The target is a PTS EIIA type-2 domain-containing protein from a Poribacteria bacterium, and the sequence here may be just one domain of it.

Target sequence: MNLSEALMAGGIKELSSSEKYGAINELIELADQKGLLNDKAKFKEAVVNRERQQSTGLENGVAVPHALSEGVREVFACLGISKDGVEFQTLDGKPAKLIFLIGAPPAMNTDYLSVLSKVARMFIRPEMRRKVLEAPSPEDVMRIIKEEELRMSGGVLFR

The starting design is a 65-residue minibinder: QKLDLADFLKAAKILRLGEDEILAFGKAYYKAGLIKNEEEFIEAAKKYDINEEKAIKIAKKIFKQ

Structure prediction before any mutation:
Amino acid sequence: MNLSEALMAGGIKELSSSEKYGAINELIELADQKGLLNDKAKFKEAVVNRERQQSTGLENGVAVPHALSEGVREVFACLGISKDGVEFQTLDGKPAKLIFLIGAPPAMNTDYLSVLSKVARMFIRPEMRRKVLEAPSPEDVMRIIKEEELRMSGGVLFR
Amino acid sequence: QKLDLADFLKAAKILRLGEDEILAFGKAYYKAGLIKNEEEFIEAAKKYDINEEKAIKIAKKIFKQ
């Protein structure tokens, strides 16, 4: 499953919160508004419990809060963007500016891990982080991600 | 079927995935025929900075199923 497919389900928004659990809650609310959650409280518990075990704040302003939960209908990703950054207890101590909330039902474990891995591979690249942070709209963010997916697959437009 | 074992383990290092998450992926990949044996998993895991003792522990759990 491609990251762009998961993001079409969940969506992209600018974050208002400057702290970890406020930002996670904003993205859980977005997923709920999209009809992706059978049980919002159950999913929130799973995400918070996973985050408490070890911060998902990576290096260079990226965080990936995530969980498998019976409270999720299908694999999704929500992207939160914060120009000012969110305190996320990241590996390098920098605020997180790109926050990917990823959820799935346990039965879709393989697709869930594929989406997680694609976020990591794509956003290890400084150019991708810069392009997404500087994008003027969610539509441009989605275009940037889809273009990178084509490059990563060695894809040529044939279809 | 686009994510091979090496790509997953690189991502697992970047994401700081826990042992349970790596085990769940390894079992799914073994069931799909995408990893062949314990040695293949252990060598890939060591390449991405999973210590040998931990890699052997996880590999035994993947292939005992």

The site follows a helical stretch of the target from N109 to I124, with hydrophobic L113, L116 and A120 near positively charged R121. Target R50, Q53, Q54 and H66 add a polar region. At the start, binder I14, L15 and F25 meet hydrophobic residues, while binder D7 and E21 form salt bridges with target R121 and R50, respectively.

All structures and binding outcomes here come from computed predictions, not measurements. Each variant is built on and compared with the template, meaning the best design so far.

Consider A to K at position 11, A to G at position 24 and A to Q at position 28. Do they raise, lower or preserve binding?

Result: They lower predicted binding, and the template stays. Binder A11, in the first helix, rests against target S117, while the other two alanines graze target N109 and T110. The variant cannot be placed reliably on the target, so its contacts offer no explanation. Crowding by lysine or loosening of the second helix by glycine are possibilities.

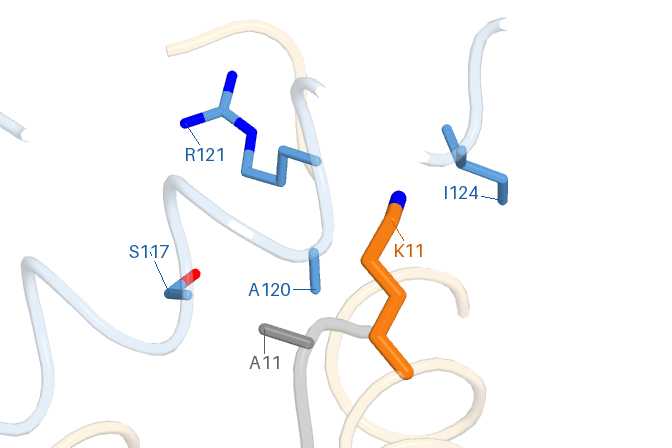
A to K at position 11 near target S117, A120, R121 and I124, with the old side chain gray, the new one orange and target residues blue. Here and below, any dashes link polar atoms that lie close in one sampled model; the discussion ignores those that don't recur across predictions.

What is the expected outcome of G to T at position 18?

Result: Binding likely improves, and this variant becomes the template. The loop glycine has no stable contact, whereas threonine brushes target R50 and Q53. Nearby, binder R16 gains a backbone hydrogen bond to target Q54. Threonine is less flexible than glycine, so it may help by steadying the loop.

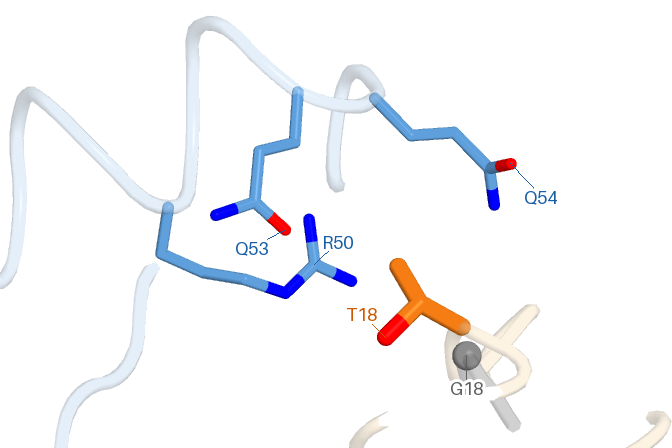
G to T at position 18, with target R50, Q53 and Q54.

In which direction do L to F at position 3, L to A at position 15 and A to L at position 28 push binding?

Result: Downward, in the prediction. Binder L15, in the first helix, lies against target V64, L116 and A120, but alanine reaches only L116. Binder F3 shifts from target S117 to T110, L113 and S114, and binder L28 settles against target N109. The lost hydrophobic packing at position 15 is a plausible cause, though it is not tested alone.

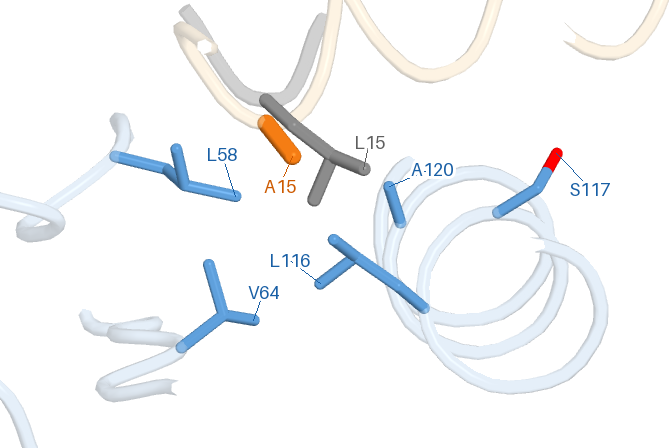
L to A at position 15, with target L58, V64, L116, S117 and A120.

Is K to F at position 10 a gain-of-affinity mutation?

Result: Yes, predicted affinity improves, and F10 joins the template. The lysine in the first helix has no lasting contact, while phenylalanine lies against target A120 and R121. The ring probably buries nonpolar surface, and the swap removes a positive charge near that arginine. Binder L3 also picks up target S114, and binder D7 makes a backbone hydrogen bond to target S117 and regains its salt bridge with R121.

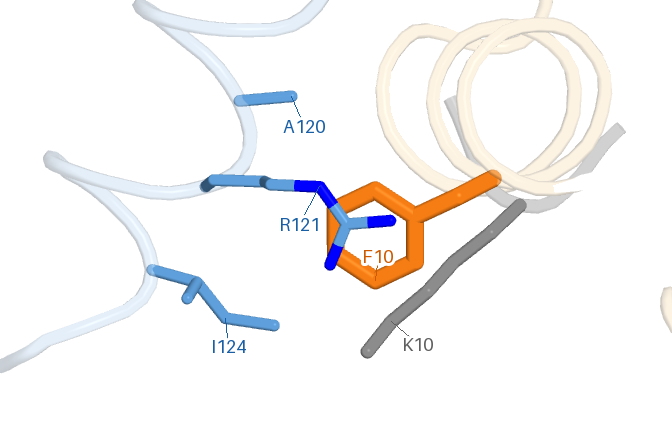
K to F at position 10, with target A120, R121 and I124.

What is the impact of Q to N at position 1 on binding strength?

Result: Predicted strength is about the same, so the template keeps Q1. Glutamine makes no consistent contact, and asparagine only skims target M1 and S114. Exchanging similar amides at the chain's tip seems to matter little.

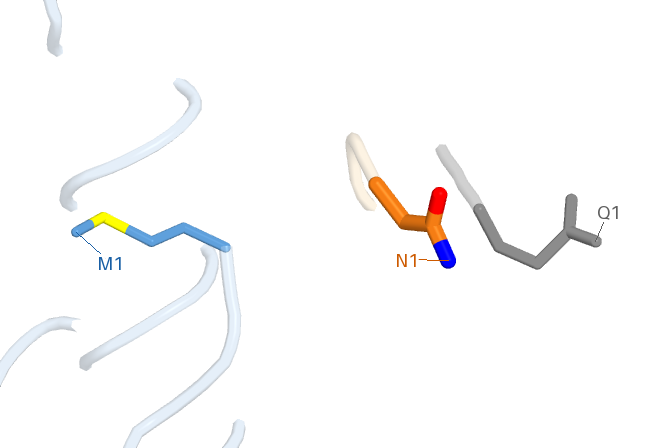
Q to N at position 1, with target M1.

What's the verdict on D to E at position 20?

Result: Neutral, with predicted binding about level and the template unchanged. Either acid in this second-helix position just reaches target Q53. The charge is the same, and the extra length finds no new partner.

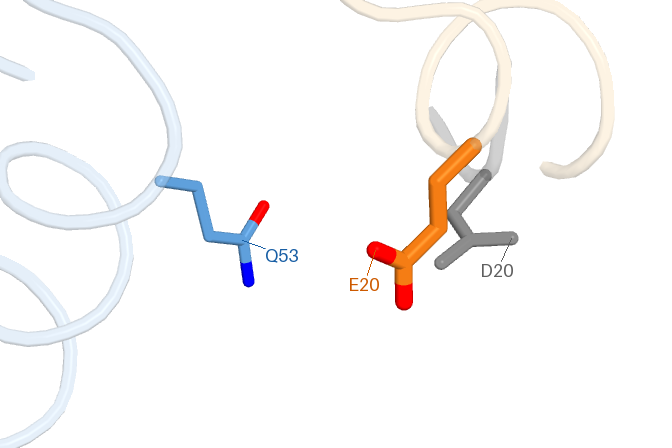
D to E at position 20, with target Q53.

Consider L to Q at position 3. Does it raise, lower or preserve binding?

Result: It lowers predicted binding. In the binder's opening loop, L3 covers target L113, S114 and S117. Glutamine gives these up and merely grazes target R121, which suggests that a polar amide suits this patch poorly.

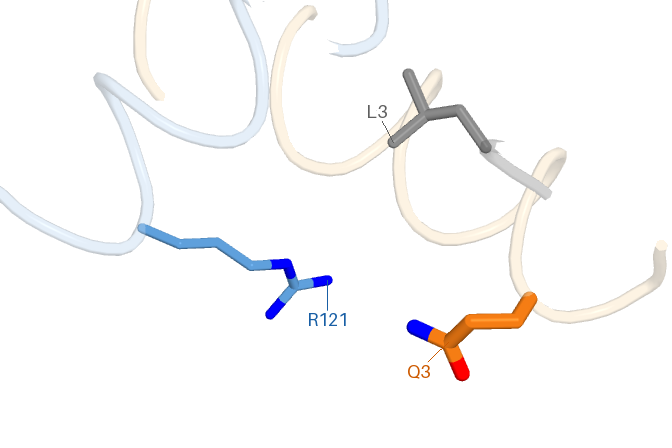
L to Q at position 3, with target R121 and the old binder laid onto the new pose.

What should we expect from Q to N at position 1, L to P at position 3 and L to F at position 17?

Result: Binding is expected to improve, and all three enter the template. In the loop between the helices, L17 only brushes target R50, H66 and L113, whereas F17 presses against target L113 and L116. Binder P3 keeps target L113 and S114 but drops S117, and binder N1 skims target M1, S114 and K118.

The gain comes even though binder F25 loses target N109 and binder Y29 loses target T110. Since N1 alone is neutral, the new ring or the rigid proline is the likelier source.

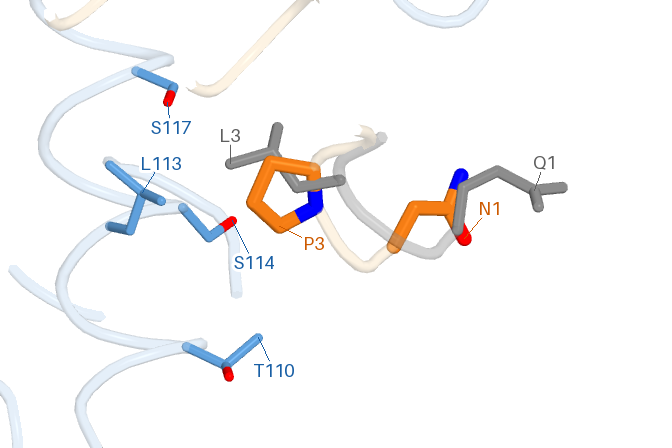
L to P at position 3 and Q to N at position 1, with target T110, L113, S114 and S117.

Which way do A to D at position 6 and Y to L at position 29 push binding?

Result: Upward, by prediction, and both are carried forward. In the first helix, A6 hardly reaches target R121, but D6 forms a salt bridge with it. In the second, L29 keeps the tyrosine's contact with target L113. Binder P3 gains target T110 and binder F25 gains target L116, while binder D7 loses its backbone hydrogen bond to target S117. Either the added charge pair or the adjusted packing could be responsible.

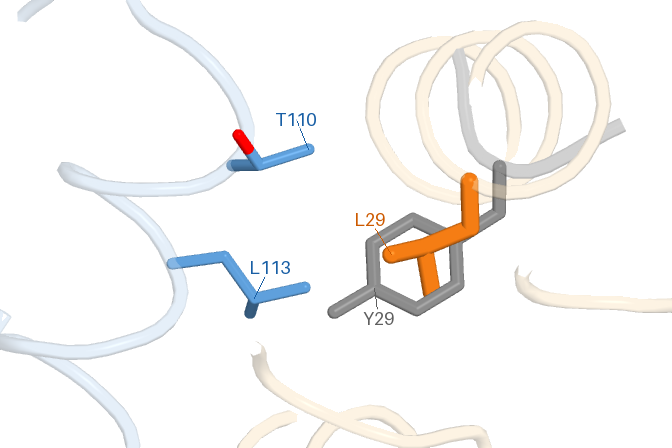
Y to L at position 29, with target T110 and L113.

Does A to E at position 32 bring a gain in affinity?

Result: No, predicted affinity is essentially unchanged, and A32 stays. Both side chains make only glancing contact with target T110 from the second helix, and the new charge forms no salt bridge with the target.

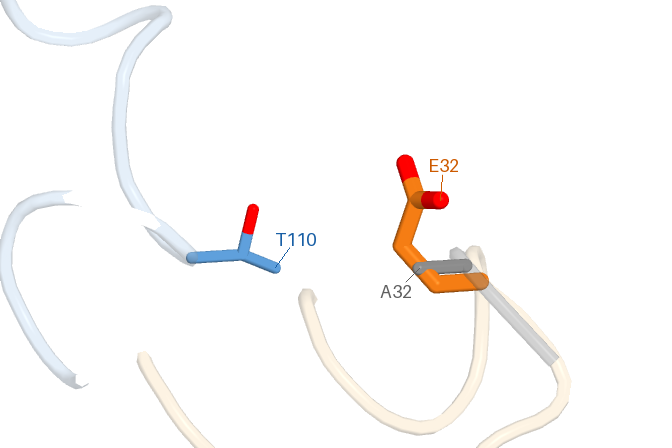
A to E at position 32, with target T110.

How do P to L at position 3 and F to W at position 8 affect binding strength?

Result: Predicted strength falls sharply. Binder L3 keeps target L113 but loses the proline's contacts with T110 and S114. In the first helix, W8 meets target L113 as F8 does. Binder F25 loses target L116, although binder D7 recovers its backbone hydrogen bond to target S117. Leucine serves in earlier templates, so the bulkier tryptophan may be disturbing the fit.

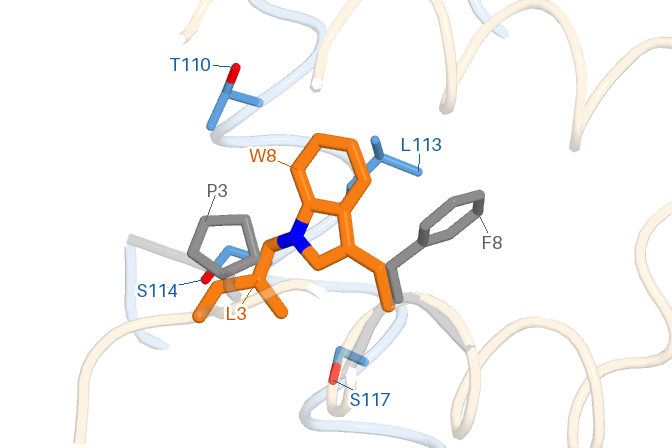
P to L at position 3 and F to W at position 8, with target T110, L113, S114 and S117.

What's the verdict on P to Y at position 3 with I to V at position 14?

Result: Unfavourable, with weaker predicted binding. Binder Y3 trades target T110 for packing and a hydrogen bond at S117. In the first helix, I14 spans target A120 and I124, but the shorter valine reaches only A120. The new hydrogen bond apparently does not offset what is lost.

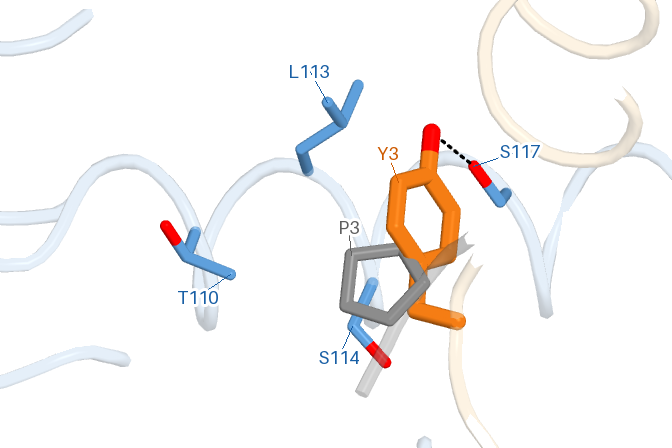
P to Y at position 3, with target T110, L113, S114 and S117.

Consider P to Y at position 3, D to E at position 7 and F to D at position 10. Is binding raised, lowered or preserved?

Result: Predicted binding is greatly lowered. Binder F10 covers target A120, R121 and I124, whereas D10 scarcely meets R121. Binder E7 keeps the salt bridge to that arginine, but binder D6 loses its own, and Y3 holds only target S114. Another acid seems a poor substitute for the ring, though the other mutations may share the blame.

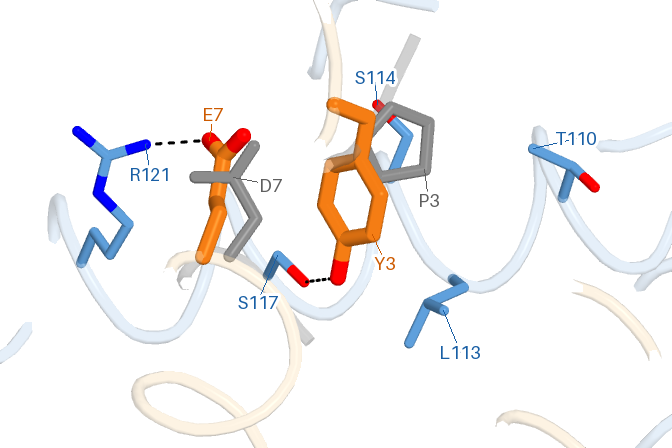
P to Y at position 3 and D to E at position 7, with target T110, L113, S114, S117 and R121.

What is the expected outcome of F to W at position 8, A to L at position 11 and T to M at position 18?

Result: Binding is expected to be severely impaired. In the template, F8 meets target L113, A11 sits against target S117, and T18 brushes target R50 and Q53. The variant has no trustworthy bound structure to compare. Both variants that enlarge A11 share this problem, hinting that space there is tight.

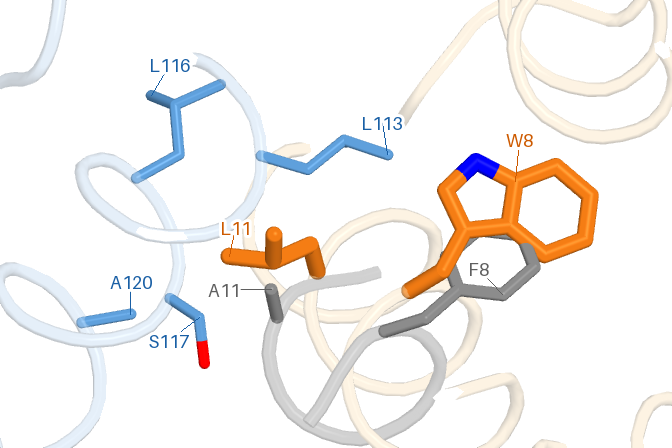
A to L at position 11 and F to W at position 8, with target L113, L116, S117 and A120.

In which direction do T to H at position 18, F to N at position 25 and L to W at position 29 move binding?

Result: Steeply downward, as modelled. From the second helix, F25 contacts target Y112, L113 and L116, of which asparagine keeps only L113. Binder W29 stays on L113 too, and binder H18 grazes only target Q53. Binder P3, I14 and F17 lose target L113, I124 and L116, respectively.

Hydrogen bonds do appear, from binder N25 and W29 to target N109, and from binder L15 and R16 to target R50 and S55. They seem unable to replace the hydrophobic packing.

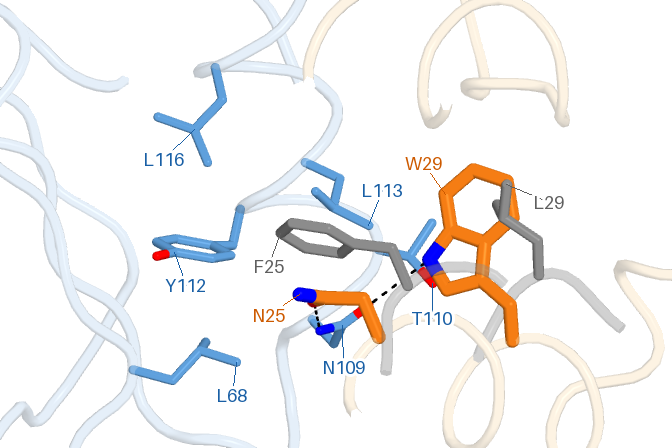
F to N at position 25 and L to W at position 29, with target N109, Y112, L113 and L116.

Are R to Y at position 16 and F to W at position 25 a gain-of-affinity pair?

Result: No, they greatly reduce predicted affinity. The binder's loop residue R16 lies along target Q54 and L91, with a backbone hydrogen bond to Q54, while tyrosine retains only L91. Binder W25 keeps target Y112 and L113 and adds L68 and N109, but loses L116. Either loss could matter more than the added reach.

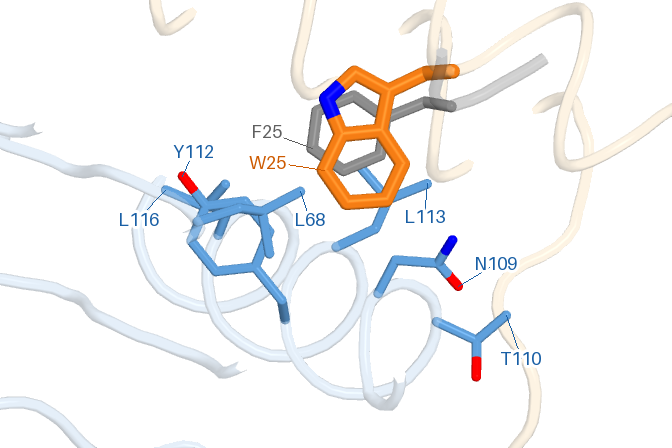
F to W at position 25, with target L68, N109, Y112, L113 and L116.

What do P to Y at position 3, F to L at position 17 and F to M at position 25 do to binding strength?

Result: Computed strength drops a long way. Binder L17 leaves target L113 and L116 for faint contact with R50 and H66, and binder M25 holds only target L113. Binder Y3 just skims target K118, and binder D6 loses its salt bridge. Leucine and methionine are both hydrophobic, so the shape of the rings may matter too.

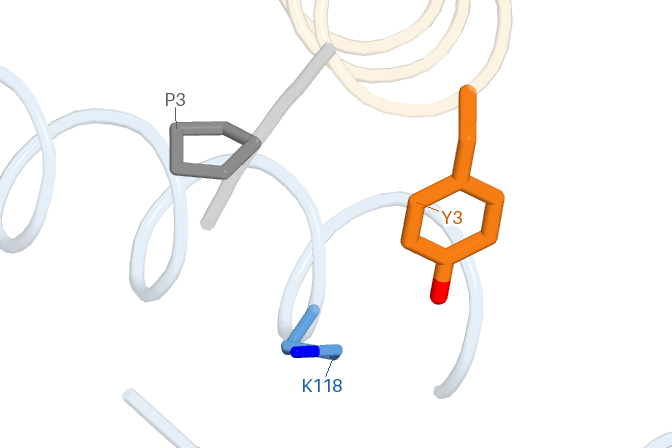
P to Y at position 3, with target K118 and the old binder laid onto the new pose.

What's the verdict on E to D at position 21 with L to I at position 34?

Result: Unfavourable, as predicted binding weakens. In the second helix, D21 keeps the salt bridge with target R50 but loses the glutamate's packing against it and the hydrogen bond to target H66. The loop mutation at position 34 removes only a faint contact with target T110, so the shorter acid is the likelier cause.

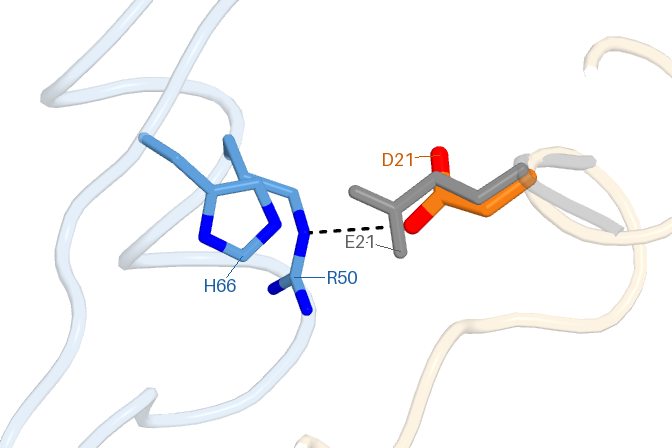
E to D at position 21, with target R50 and H66.

Consider N to Q at position 1 and D to F at position 7. Do they raise, lower or preserve binding?

Result: They lower predicted binding by a wide margin. Binder F7 lies against target S117, K118 and R121 but cannot form the aspartate's salt bridge. Binder Q1 grazes only target K118, and binder P3 loses target T110 and L113. Since the amide swap is neutral on an earlier template, position 7 probably accounts for most of the drop.

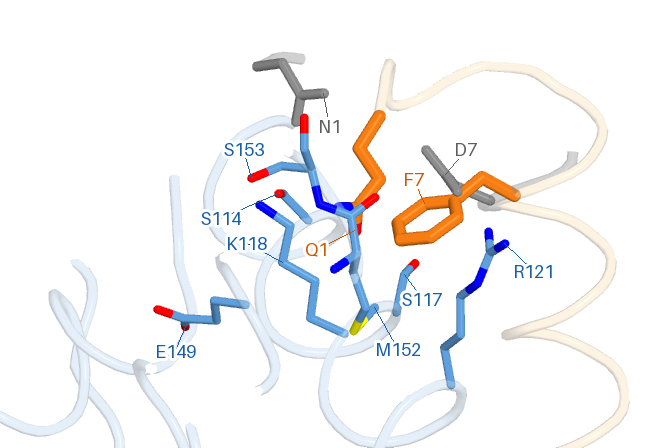
D to F at position 7 and N to Q at position 1, with target S114, S117, K118 and R121.

The best design overall is the template carrying N1, P3, D6, F10, F17, T18 and L29. It is predicted to bind far better than the start, with a confidently modelled interface.

Final sequence: NKPDLDDFLFAAKILRFTEDEILAFGKALYKAGLIKNEEEFIEAAKKYDINEEKAIKIAKKIFKQ

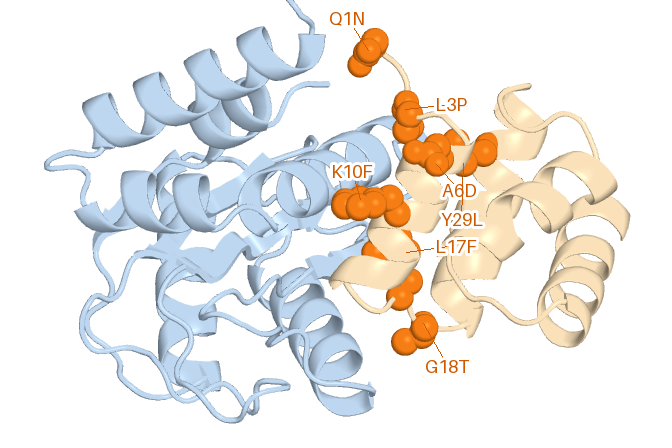
The whole final complex, with the target pale blue, the binder pale orange and side chains that differ from the start as orange spheres.

The predictions favor a binder that covers the target's hydrophobic stretch with closely fitting side chains. Binder F17 and F25 share target L113 and L116, and binder P3, F8 and L29 also gather around L113. Binder F10 and I14 cover target A120 and I124, while binder L15 reaches target V64, L116 and A120.

Around this core, they favor aspartates at binder positions 6 and 7 for target R121, a glutamate at position 21 long enough for both target R50 and H66, and a loop with R16 and T18 beside target Q53 and Q54. Only F10 and T18 show their benefit as single mutations, so most other preferences are inferred from combinations.

The predictions argue against enlarging binder A11, shortening I14, L15 or E21, placing tryptophan at position 8 or 25, or putting polar side chains at position 3, 10 or 25. Beside target R121, they favor a ring at binder position 10 and an acid at position 7, and variants that reverse either choice fare far worse.